# Nanobody mutants against a bacterial acyl carrier protein

Target, bacterial acyl carrier protein: MSTTAVPATDIKASVKEYILTKFLPGEDPNMLEDTTPLITGGVLDSISTVELVSFLEEQYGVEFEAHEMSADYLDTLDQIAATVQSKSA

Starting nanobody, numbered sequentially along the chain: QVQLQESGGGLVQAGGSLRLSCVASGRISDDTPDVWFRQAPGKERKFVAAILGKTSLVAESVKGRFTISRDNAKNTVHLQMNSLKPEDTAVYYCHSKDIDSPNEYWGKGTQVTVSS

Modelled complex:
Amino acid sequence: MSTTAVPATDIKASVKEYILTKFLPGEDPNMLEDTTPLITGGVLDSISTVELVSFLEEQYGVEFEAHEMSADYLDTLDQIAATVQSKSA
Amino acid sequence: QVQLQESGGGLVQAGGSLRLSCVASGRISDDTPDVWFRQAPGKERKFVAAILGKTSLVAESVKGRFTISRDNAKNTVHLQMNSLKPEDTAVYYCHSKDIDSPNEYWGKGTQVTVSS
């Protein structure tokens, strides 16, 4: 096992790659910046949000509650990384 | 090929409950969500709920009233519908994808009618 904390930059890089590969194949990677609105910007819908959260739970060993599967927690790469870090032991 | 069969619809009074089931025959993907949609007469088919593994989400309009779950041993997805309202009246469809192809599968639908 590595250190007790996963850096935000590592989380953002992994999540960005997942989103580009799974939901935005062939799109310009520069459209997806750390502050790009994902849910409110229409990149993620309800189904892709479920897919993203399942990936995060599996990749980082965290669990999400229903209210956390929303734009308040998951609307940007910055928010996603912060949310994952807050839930990691 | 995958075949999906919905059941559990019917007529119910407002405030009542129904439990829908969708049984899949054949191999379905375990890395894409199982989804419930509904379609009211003359309306577009709308998202109701999705589940992938332990992760689930419901549409805002049914939050707190509907729960989606999956029984992997029976290859079945359930939609528990509580506190039903007349606006929940629709044909309910389950939807899934094949693990190895772009094929999508829809059930034939089950009618839910909620009387006031």

Every structure and binding outcome here is computed, not measured.

## p.Thr32Ser, p.Thr55Ile and p.Leu57Phe

This mutant, set against the reference (the best design so far, here the starting one), is a far weaker predicted binder. In the reference, CDR1 Thr32 only grazes target Glu51, while CDR2 Thr55 and Leu57 both rest on target Val50 and Met69. The mutant has no reliable pose. Larger side chains may crowd that shared patch, but no single mutation can be blamed.

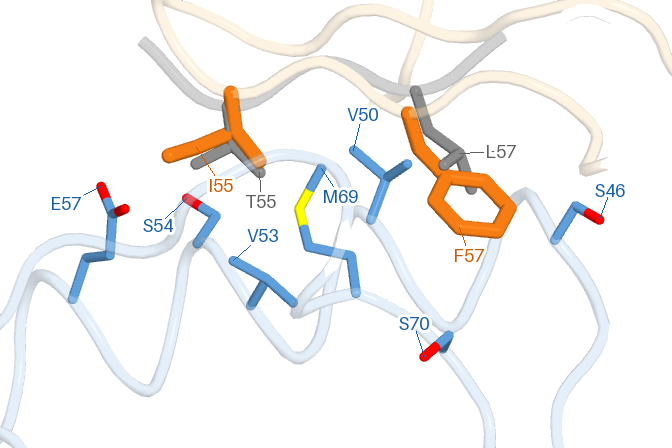
p.Thr55Ile and p.Leu57Phe near target Val50 and Met69, with old side chains gray, new ones orange and target residues blue. Each close-up shows one of several predicted models, with close polar atoms joined by dashes; only those that persist from model to model count as bonds in the text.

## p.Lys97Arg

When p.Lys97Arg is introduced into the reference, predicted binding holds about steady. Neither lysine nor arginine at this CDR3 position makes a lasting target contact, and the charge is conserved. Lys97 stays.

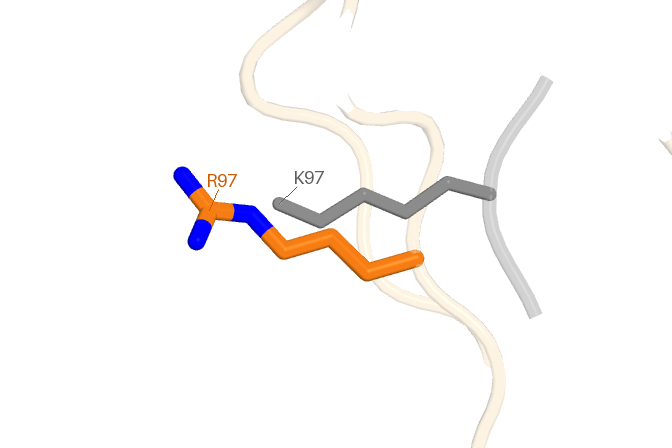
p.Lys97Arg, with no target residue close enough to draw.

## p.Pro33Asp, p.Leu52Asn and p.Leu57Ala

Grafting these mutations onto the reference greatly loosens its predicted grip. In the reference, CDR1 Pro33 lies against target Ile47 and Glu51, CDR2 Leu52 against target Glu51 and Ser54, and Leu57 against target Ser46, Val50 and Met69. No dependable pose remains. Stripping away nonpolar surface and placing an acid near target Glu51 could both contribute.

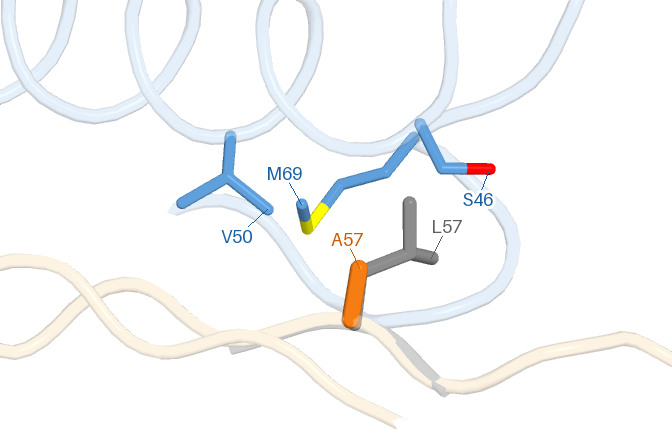
p.Leu57Ala laid onto the reference pose, beside target Ser46, Val50 and Met69.

## p.Thr55Val

The p.Thr55Val mutant is a stronger predicted binder than the reference. Valine keeps threonine's packing on target Val50, Val53, Ser54 and Met69 but gives up its hydrogen bond to target Glu57. The side chains are nearly the same shape, so a methyl probably suits this largely nonpolar patch better than a hydroxyl. Val55 is carried forward.

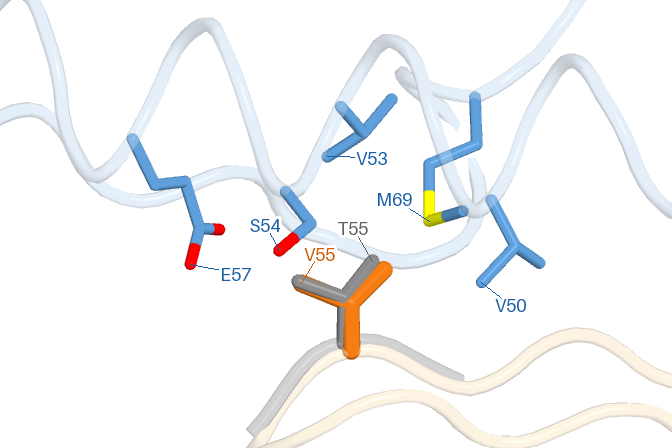
p.Thr55Val among target Val50, Val53, Ser54, Glu57 and Met69.

## p.Val55Ile

With p.Val55Ile introduced, predicted binding declines. Isoleucine retains valine's partners and also reaches target Glu57, so lost contacts do not explain the result. Its extra carbon may be more than the site comfortably holds. Val55 stays.

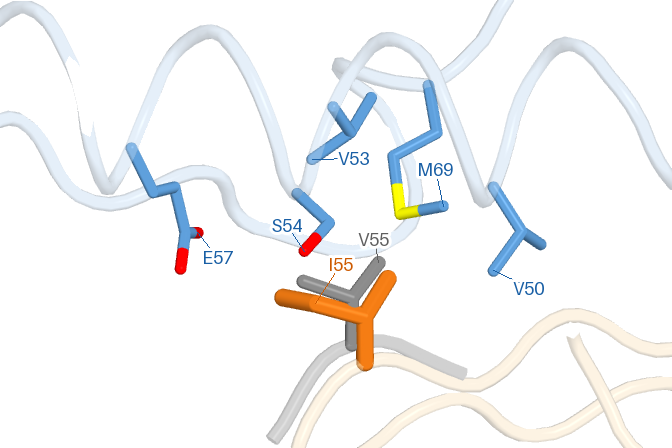
p.Val55Ile beside target Val50, Val53, Glu57 and Met69.

## p.Val35Phe

Grafting p.Val35Phe onto the reference sharply weakens its modelled grip. CDR1 Val35 sits against target Ile47, whereas the phenylalanine mutant cannot be placed with confidence. Both residues are hydrophobic, which suggests the ring is too bulky here.

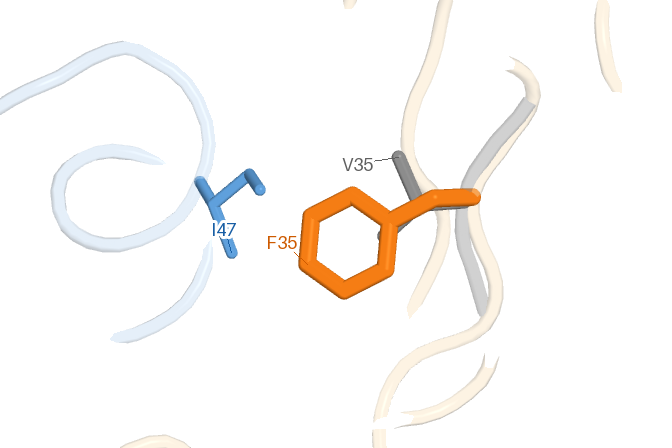
p.Val35Phe laid onto the reference pose, next to target Ile47.

## p.Lys54Arg

The p.Lys54Arg mutant, set against the reference, is a stronger predicted binder. CDR2 Lys54 has no steady partner, but arginine forms a salt bridge with target Glu57 and lies against target Glu63. Since the charge is unchanged, the gain likely comes from the reach and broad hydrogen-bonding head of arginine. Arg54 joins the reference.

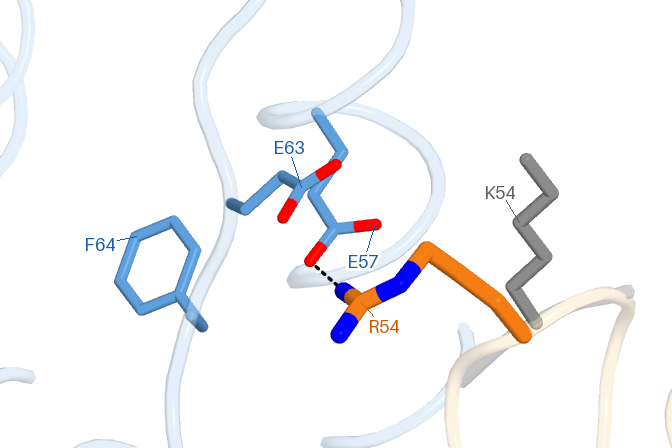
p.Lys54Arg with target Glu57, Glu63 and Phe64.

## p.Val55Leu

When p.Val55Leu is introduced, computed binding declines. Leucine keeps target Val53 and Ser54 and touches Glu57, but leaves Val50 and Met69. Nearby, binder Leu52 picks up target Val50, and binder Arg54 trades its packing on target Glu63 for a hydrogen bond to the backbone of target Phe64. The longer side chain seems to unsettle CDR2, again favoring compact Val55.

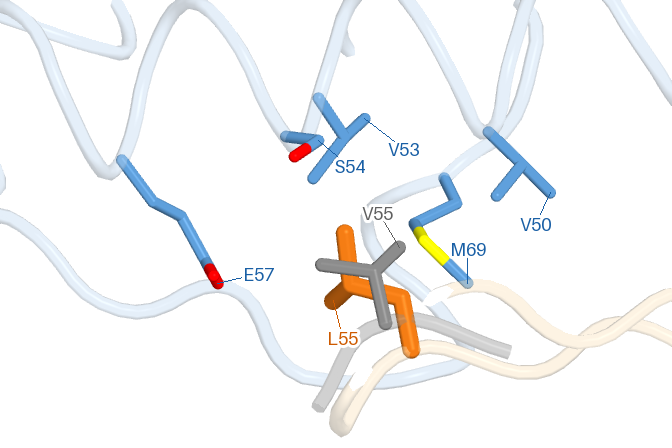
p.Val55Leu with target Val50, Val53, Ser54, Glu57 and Met69.

## p.Pro33Ile and p.Lys97Arg

Grafting this pair onto the reference improves its predicted grip. Ile33 keeps proline's contacts with target Ile47 and Glu51 and adds Val50. Arg97, unlike the lysine it replaces, forms a salt bridge with target Glu51, and the backbone of CDR3 Ile99 gains a hydrogen bond to target Lys22.

Arginine alone made no difference in the starting design, so its bridge may depend on Ile33 or on the intervening CDR2 mutations. The credit cannot be divided, and both mutations are kept.

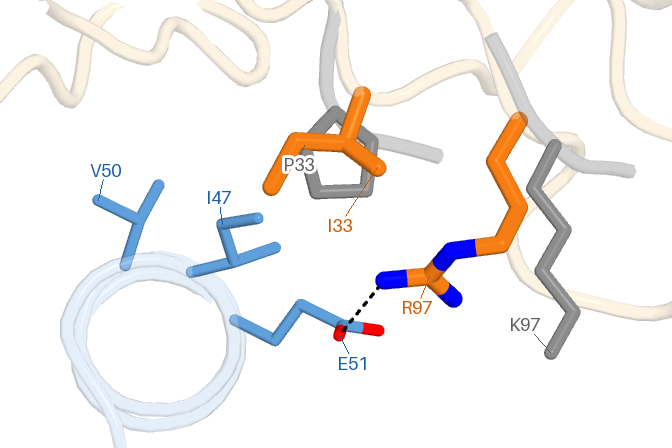
p.Pro33Ile and p.Lys97Arg with target Ile47, Val50 and Glu51.

## p.Ala50Gly, p.Ser56Glu and p.Ile99Thr

This mutant is a much weaker predicted binder than the reference. In CDR2, Gly50 loses alanine's faint touch on target Val50, and Glu56, like serine, only brushes target Met69. Thr99 preserves the backbone hydrogen bond to target Lys22 but no longer packs on target Glu51. These modest changes hardly explain so large a drop. A more flexible glycine or an added negative charge near an acidic target may play a part.

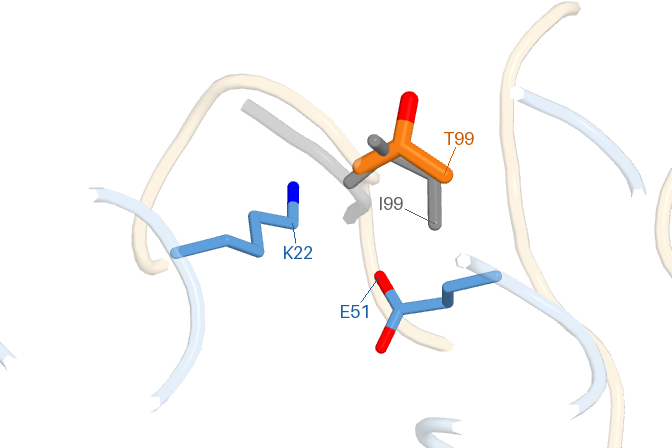
p.Ile99Thr with target Lys22 and Glu51.

## p.Asp31Ser

When p.Asp31Ser is introduced, predicted binding is essentially unchanged. Neither residue at this CDR1 position engages the target consistently. Binder Ile99 loses its packing on target Glu51 at no evident cost, suggesting that contact is dispensable. Asp31 stays.

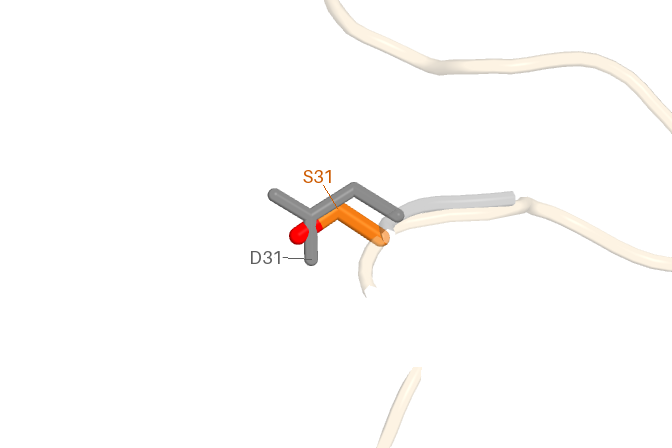
p.Asp31Ser, with no target residue near enough to show.

## p.Leu52Met, p.Val55Phe and p.Ser56Ile

Grafting these CDR2 mutations onto the reference greatly loosens its modelled grip. In the reference, Leu52 lies on target Glu51 and Ser54, Val55 occupies the patch around target Val53, and Ser56 skims target Met69. The mutant yields no trustworthy pose. Phe55 is a plausible cause, since even isoleucine and leucine fare worse than valine there, but it is not tested alone.

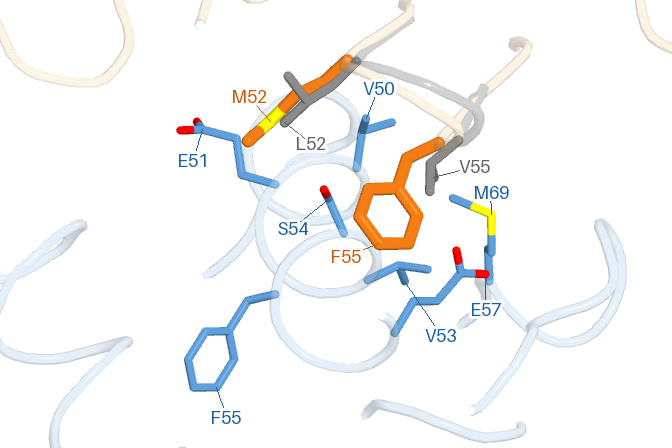
p.Val55Phe and p.Leu52Met laid onto the reference pose, near target Val50, Glu51, Val53, Ser54 and Met69.

## p.Leu52Phe and p.Ile99Arg

This mutant, set against the reference, is a far weaker predicted binder. Phe52 keeps target Ser54 but loses Glu51. Arg99 retains the backbone bond to target Lys22 and swaps packing on target Glu51 for a salt bridge with target Glu58, while binder Leu57 gains target Thr49. The new salt bridge does not rescue the pair. The ring may fit poorly against the target helix, though either mutation could be responsible.

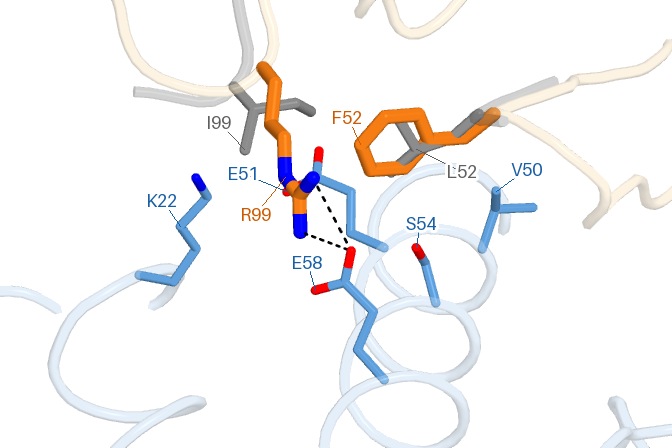
p.Leu52Phe and p.Ile99Arg with target Lys22, Glu51, Ser54 and Glu58.

## p.Ser101Thr

With p.Ser101Thr introduced, predicted binding holds about steady. This CDR3 position makes no lasting target contact with either side chain, so the extra methyl apparently has nothing to act on. Ser101 stays.

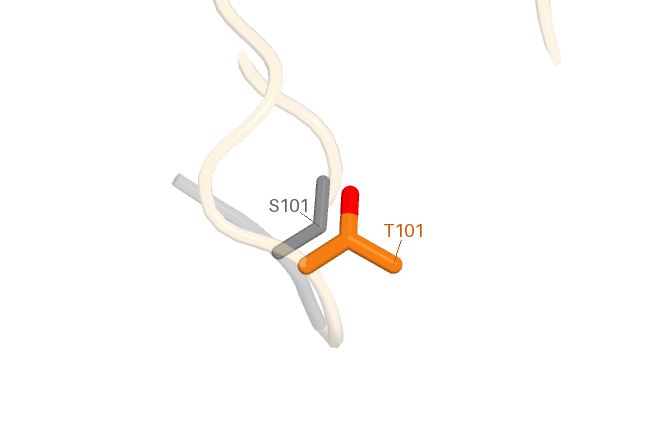
p.Ser101Thr, with no target residue within drawing range.

## p.Asp31Ser, p.Gly53Arg and p.Pro102Asn

Grafting these mutations onto the reference tightens its predicted grip. Where CDR2 Gly53 has no steady contact, arginine hydrogen-bonds to target Ser54 and lies along target Glu58. Binder Val55 gains target Glu57, and binder Ile33 lets go of target Ile47. Positions 31 and 102 remain without steady contacts.

Arg53 is the likeliest contributor, bringing positive charge to an acidic surface, and p.Asp31Ser alone was neutral. An indirect effect of CDR3 Asn102 remains possible. All three are carried forward.

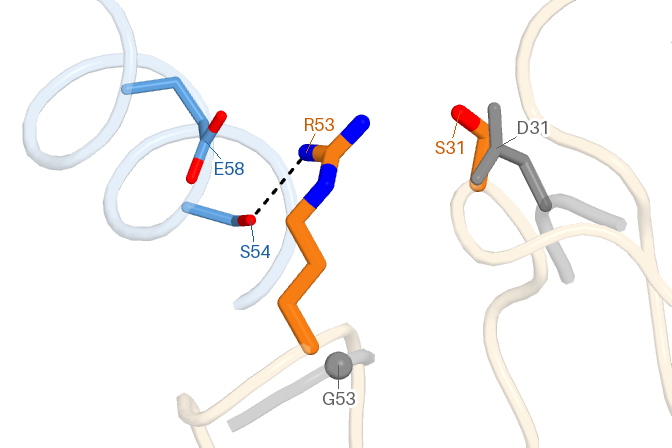
p.Gly53Arg and p.Asp31Ser, with target Ser54 and Glu58.

## p.Val35Gln

The p.Val35Gln mutant is a much weaker predicted binder than the reference. Glutamine only grazes target Ile47, which valine packs against. The losses spread: binder Ile33 leaves target Val50, and framework Phe37 and Phe47 leave target Ile47 and Ser46, respectively. Together with the phenylalanine result, this suggests position 35 needs to be both small and nonpolar.

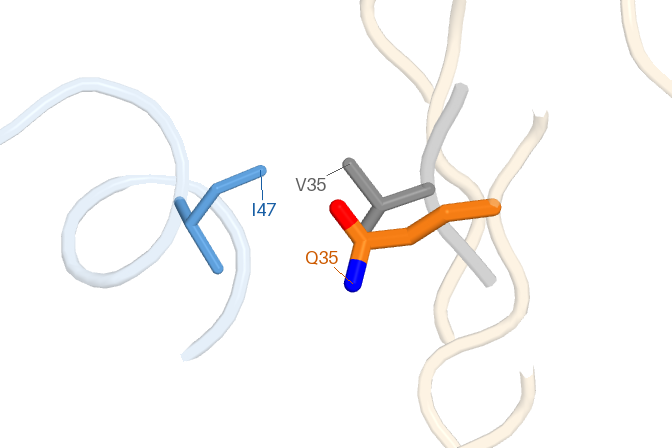
p.Val35Gln beside target Ile47.

## p.Ile33Leu and p.Arg53Ser

When this pair is introduced, predicted binding declines. Leu33 contacts target Ile47 and Glu51 in place of Val50. Ser53 merely brushes target Ser54, losing arginine's hydrogen bond and its contact with target Glu58, and binder Ile99 slips off target Glu51. The result fits a useful role for Arg53, although Leu33 may share the blame. The reference stands.

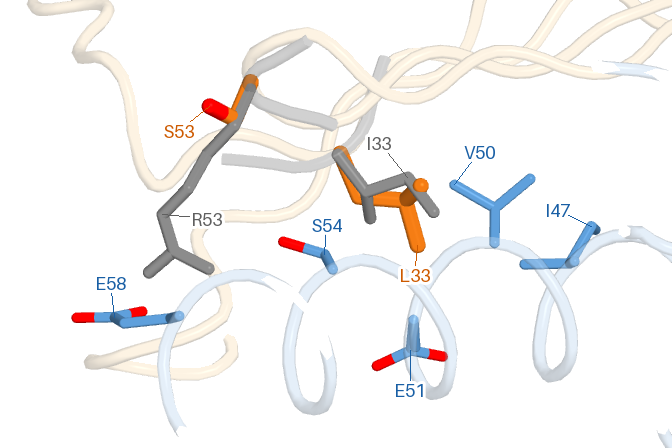
p.Ile33Leu and p.Arg53Ser with target Ile47, Val50, Glu51, Ser54 and Glu58.

## The final design

The best design overall carries p.Asp31Ser, p.Pro33Ile, p.Gly53Arg, p.Lys54Arg, p.Thr55Val, p.Lys97Arg and p.Pro102Asn. It is predicted to bind far better than the starting nanobody, and its interface is modelled with confidence.

Final sequence: QVQLQESGGGLVQAGGSLRLSCVASGRISDSTIDVWFRQAPGKERKFVAAILRRVSLVAESVKGRFTISRDNAKNTVHLQMNSLKPEDTAVYYCHSRDIDSNNEYWGKGTQVTVSS

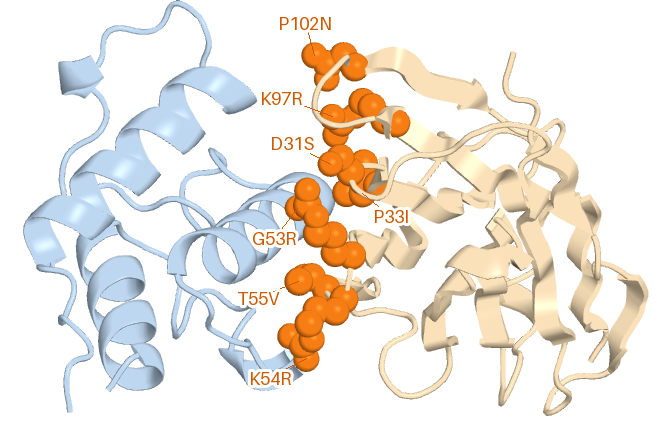
The final complex, with the target pale blue, the binder pale orange and side chains that differ from the start as orange spheres.

## What this target wants from a binder

The predictions favor closely fitted nonpolar side chains over target Ile47, Val50, Val53 and Met69. Binder Val35, Phe37 and Phe47 gather on target Ile47, while binder Ile33, Val55 and Leu57 cover target Val50, with the last two also reaching Met69. Valine is the best residue tried at both 35 and 55. Binder Leu52 lies on target Glu51 and Ser54, and every mutant replacing it fares far worse, though always with other mutations present.

Along the target's acidic residues, the predictions favor well-placed arginines: binder Arg54 bridging to Glu57, Arg97 bridging to Glu51, and Arg53 resting on Glu58 while bonding to Ser54. Only Arg54 shows a benefit in isolation. The backbone of binder residue 99 adds a hydrogen bond to target Lys22.

The predictions disfavor bulky or polar residues at binder position 35, anything larger than valine at 55, and combinations that strip away the nonpolar contacts. Single mutations at positions 31 and 101, which lack steady contacts, change little, and an extra contact or salt bridge does not by itself ensure better predicted binding.